# Fitting a nanobody to an acidic loop and helix

How can a binder grip a surface crowded with negative charge? Carboxylates are well solvated, and burying one is costly unless it finds a new partner. That was the problem at this site on a DUF1828 domain-containing protein from Eubacteriales, where acidic and hydrophobic side chains lay together on a loop and a nearby helix. Every structure and binding outcome here was computed, and nothing was measured.

The target: MDNKNSIEQLYAYVKDCYDSEFRCRVFEDRVVVATSIFLEGYDESVCNAFCFSPDGRVIINDGGSVADYREIMYADDKFNSDEIKKIMADYDLEFDGKHFTAVCDFDAAGLKAAVRRFLAAIDLLSKSPA

The starting nanobody, numbered sequentially along its chain: EVQLVESGGGLVQPGGSLRLSCAASDYLSRIKWIGWYRQAPGKGREFVAAILLSGSTIYADSVKGRFTISRDNSKNTVYLQMNSLRAEDTAVYYCAARLLSDPDRIYWGQGTQVTVSS

The target's loop presented E40, G41, Y42, D43 and E44, and its helix D68, Y69, E71, I72 and M73. Each step made one substitution in the parent sequence, meaning the best design up to that point.

## CDR1 at the helix

W33→Y was predicted to impair binding. The binder's tryptophan had donated a hydrogen bond to the target's E71 while resting against I72. With tyrosine, the complex could not be modelled reliably. A phenol can donate a hydrogen bond too, but its different shape may not have served both partners. W33 stayed.

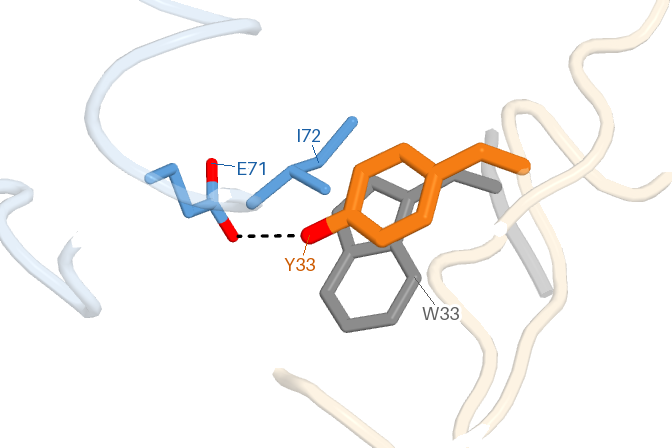
W33→Y beside the target's E71 and I72, with the old side chain gray, the new one orange and target residues blue. Only one of the repeated predictions is pictured each time, with dashes for its possible hydrogen bonds; only those that persist from model to model count as bonds in the text.

## CDR2 along the acidic loop

T57→K came out ahead in the prediction and entered the parent sequence. Threonine had hydrogen-bonded to the target's D43 through both backbone and side chain, whereas lysine only grazed the target's G41. Those contacts did not explain the gain, though positive charge near an acidic loop may have helped.

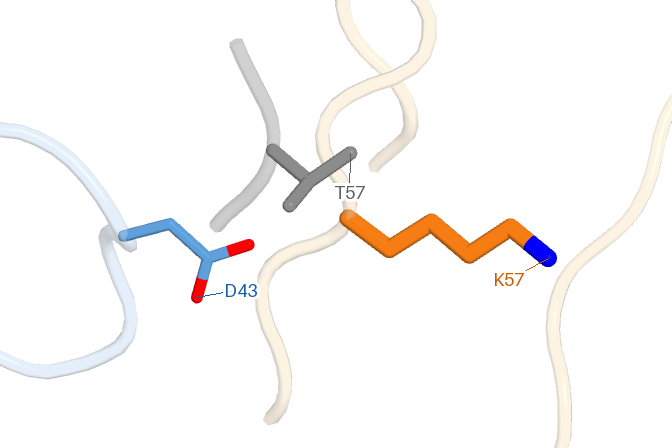
T57→K with the target's D43.

With S56→G, predicted binding improved again, and the glycine was kept. In the parent sequence, this CDR2 serine had no consistent partner. Glycine made a backbone hydrogen bond to the target's E44, perhaps because shedding the side chain let the main chain turn or approach more freely.

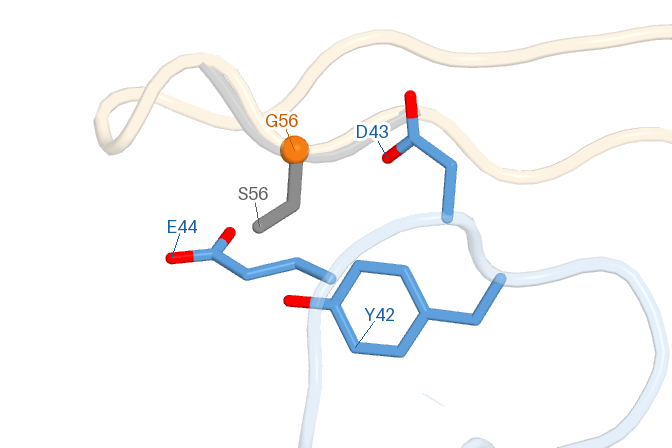
S56→G near the target's Y42, D43 and E44, with the old binder laid onto the new pose.

## CDR3 and CDR2 around the helix

R98→Y fell far behind in the prediction and was dropped. This CDR3 arginine had formed a salt bridge with the target's E71, and tyrosine left no dependable model of the complex. A neutral ring was presumably a poor replacement for a cation facing a carboxylate.

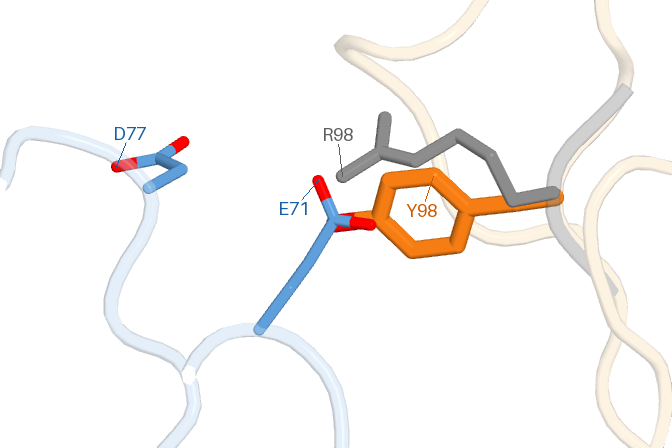
R98→Y with the target's E71 and D77.

L52→S sharply reduced predicted binding. The CDR2 leucine had lain against the target's Y42 and I72, spanning loop and helix. With serine, the binder's placement became uncertain. A small polar group probably could not cover that hydrophobic patch, and leucine remained.

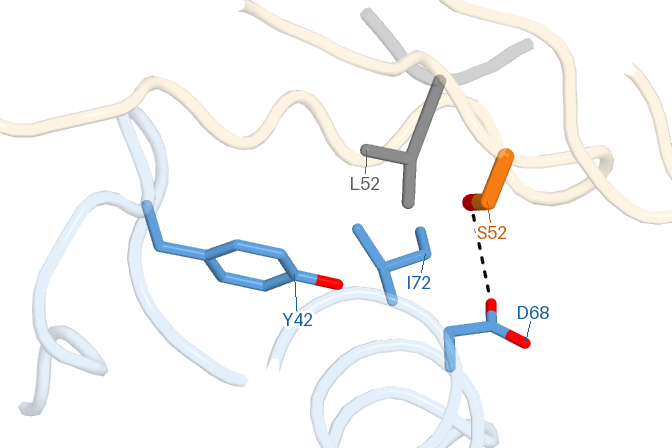
L52→S among the target's Y42, D68 and I72.

L52→F was also predicted to impair binding severely. Phenylalanine preserved the hydrophobic character that had met the target's Y42 and I72, yet no trustworthy arrangement emerged. This suggested that size and shape mattered as well, and the parent sequence stood.

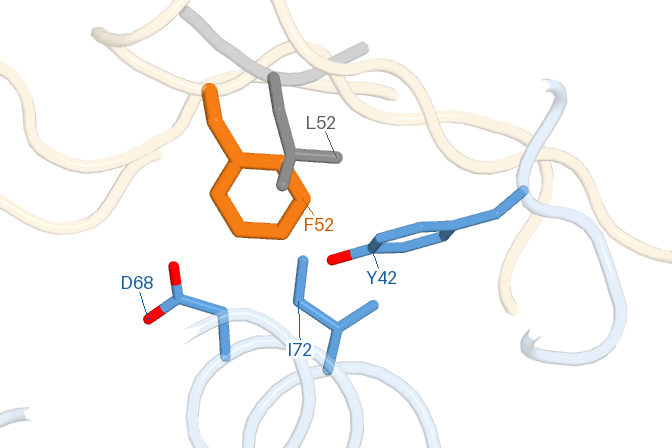
L52→F among the target's Y42, D68 and I72.

R98→K improved predicted binding and was carried forward. Lysine retained the salt bridge to the target's E71, while the binder's K57 lost a packing contact with D43. Keeping the charge fitted the lesson from tyrosine, but the contacts did not reveal why lysine outdid arginine.

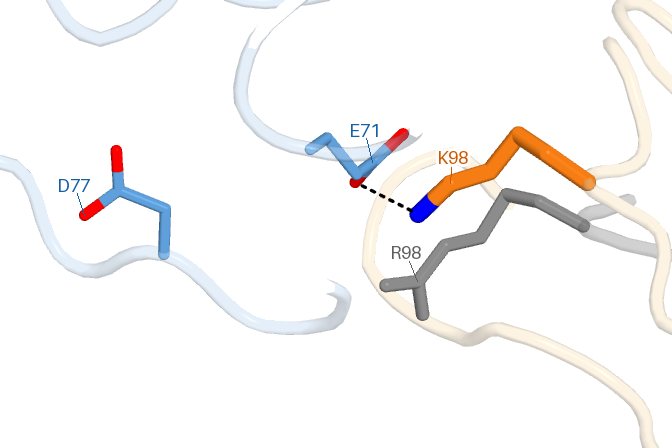
R98→K with the target's E71 and D77.

## The CDR2 turn

G56→R came out far behind in the prediction. Arginine leaned on the target's Y42 in place of glycine's backbone bond to E44. The binder also lost S54's hydrogen bond to E44, K57's main-chain pairing with D43 and L52's contact with Y42. It gained a salt bridge from K32 to the target's E71, and contacts from I58 to G41 and D61 to E40, but these did not compensate. Any side chain here might disturb the turn, even one with a complementary charge. Glycine was retained.

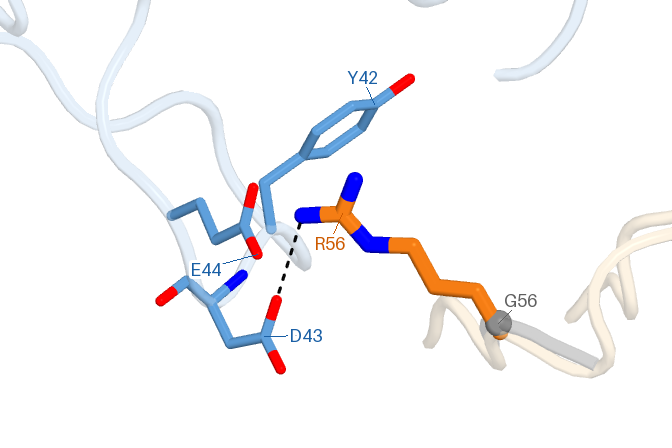
G56→R near the target's Y42, D43 and E44, with the old binder laid onto the new pose.

## The CDR1 side of the helix

For W33→V, predicted binding dropped steeply. The binder's indole had been lying against the target's E71 and I72 and hydrogen-bonding to E71. Valine offered no donor and much less surface, and the modelling settled on no credible complex. Together with tyrosine, this suggested a need for the indole's particular breadth and donor geometry, so W33 stayed.

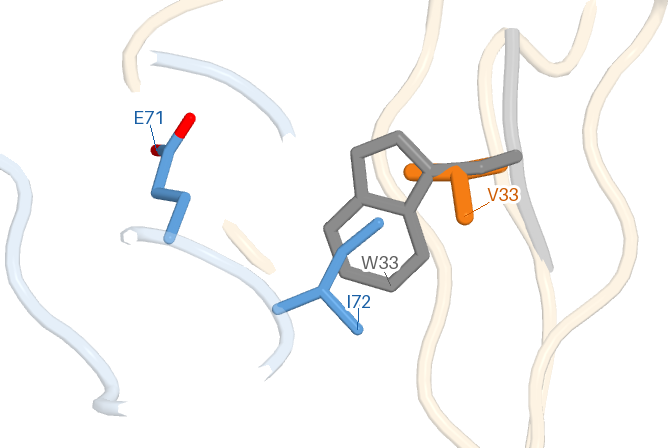
W33→V beside the target's E71 and I72.

## CDR2 around the target's E44

S54→L was predicted to weaken binding greatly and was set aside. The binder's serine had hydrogen-bonded to the target's E44, while leucine found no lasting partner. G56 also lost its bond to E44, and L52 its contact with the target's I72. Placing a greasy group by the carboxylate seemed to unsettle the neighbouring residues too.

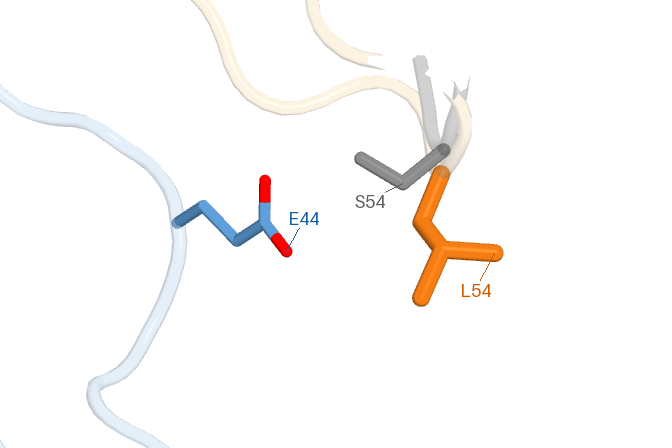
S54→L with the target's E44.

G56→S, which restored the original residue, left the design far behind in the prediction. Serine hydrogen-bonded to the target's D43 and E44, replacing glycine's backbone bond to E44. However, the binder's S54 let go of E44, and K57 lost the backbone bonds to D43 that it held in the parent sequence. As with arginine, new side-chain contacts apparently came at the expense of the surrounding network. Glycine stayed.

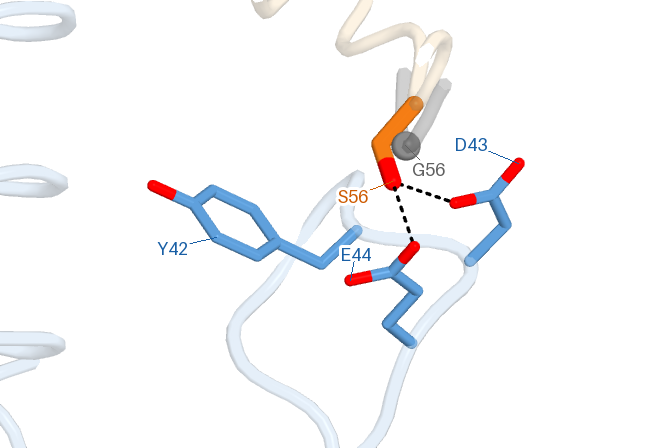
G56→S near the target's Y42, D43 and E44.

## CDR3 around the target's E71

K98→N reduced predicted binding and was not adopted. Where the binder's lysine had formed a salt bridge with the target's E71, the shorter, neutral asparagine made only glancing contact. Polarity alone seemed insufficient, since both neutral residues tried here trailed a cation.

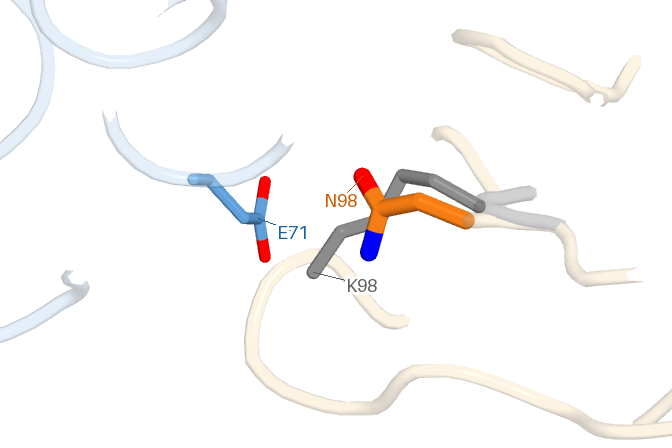
K98→N with the target's E71.

After I106→L, predicted binding was essentially unchanged. The CDR3 isoleucine had rested on the target's E71. Leucine made no persistent contact, and the binder's W33 lost its hydrogen bond to E71. The contacts did not explain why those losses cost so little, and they cautioned against treating that one bond as indispensable. The parent sequence kept isoleucine.

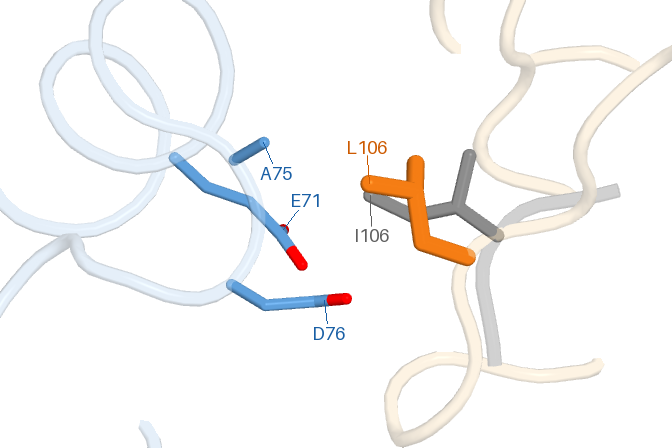
I106→L near the target's E71, A75 and D76.

## CDR2 between loop and helix

Y59→L was predicted to improve binding and joined the parent sequence. Both residues made the same main-chain hydrogen bond with the target's G41. The aromatic ring was evidently unnecessary for it, but the unchanged contact left the improvement unexplained.

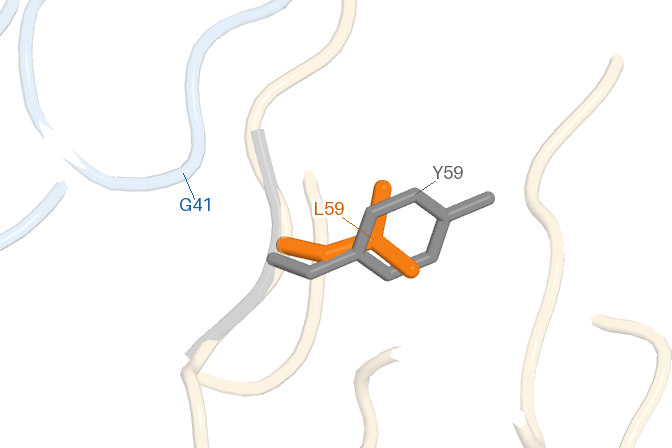
Y59→L with the target's G41.

L52→I came out behind in the prediction, so leucine remained. Isoleucine still touched the target's Y42 but no longer I72. The binder gained contacts with the target's E40 through I58 packing, an L59 backbone hydrogen bond and a K64 salt bridge. Meanwhile, S54 and G56 lost E44, and K57 lost its main-chain pairing with D43. Moving the branch one carbon closer to the backbone appeared to shift CDR2 along the loop.

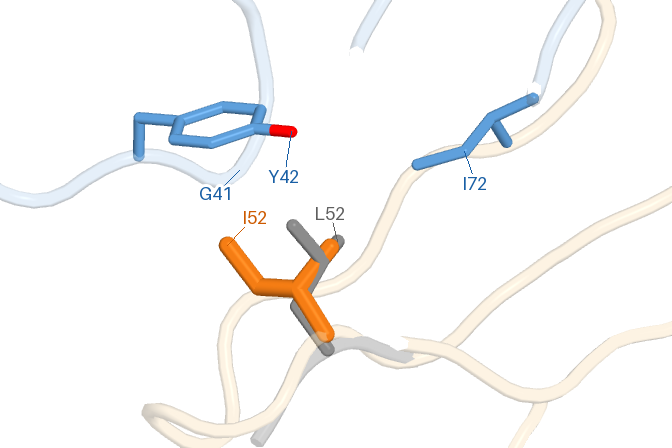
L52→I near the target's G41, Y42 and I72, with the old binder laid onto the new pose.

## The whole interface

The best design carried S56→G + T57→K + Y59→L + R98→K. It came out far ahead of the start in the prediction, with a confidently modelled interface.

Its sequence: EVQLVESGGGLVQPGGSLRLSCAASDYLSRIKWIGWYRQAPGKGREFVAAILLSGGKILADSVKGRFTISRDNSKNTVYLQMNSLRAEDTAVYYCAAKLLSDPDRIYWGQGTQVTVSS

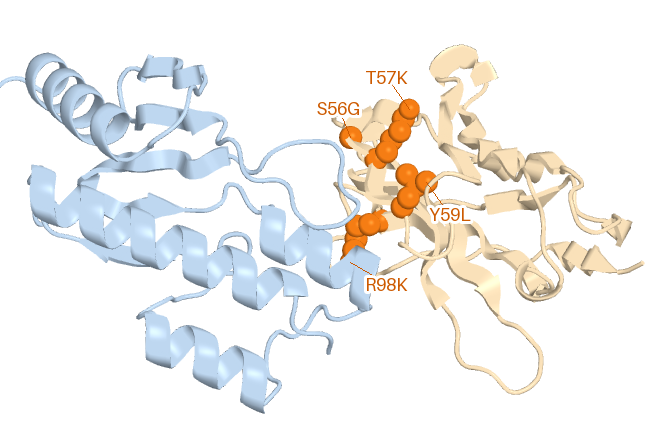
The final complex, with the target pale blue, the binder pale orange and side chains that differ from the start as orange spheres.

At the target's helix, the predictions favored tryptophan at binder position 33 against E71 and I72, and a cation at 98, preferably lysine, paired with E71. Leucine at 52 bridged the target's Y42 and I72. The binder's F47 and I58 also covered I72 and M73, Y37 bonded to I72's backbone, and K32 paired with D68, though none of these four was varied.

At the target's loop, the predictions favored a compact hydrogen-bonding surface: the binder's S54 and G56 meeting E44, and the backbones of K57 and L59 meeting D43 and G41. They argued against a side chain at 56, a hydrophobe at 54, a neutral residue at 98, and smaller residues at 33 or other shapes at 52, even when the substitution brought new contacts.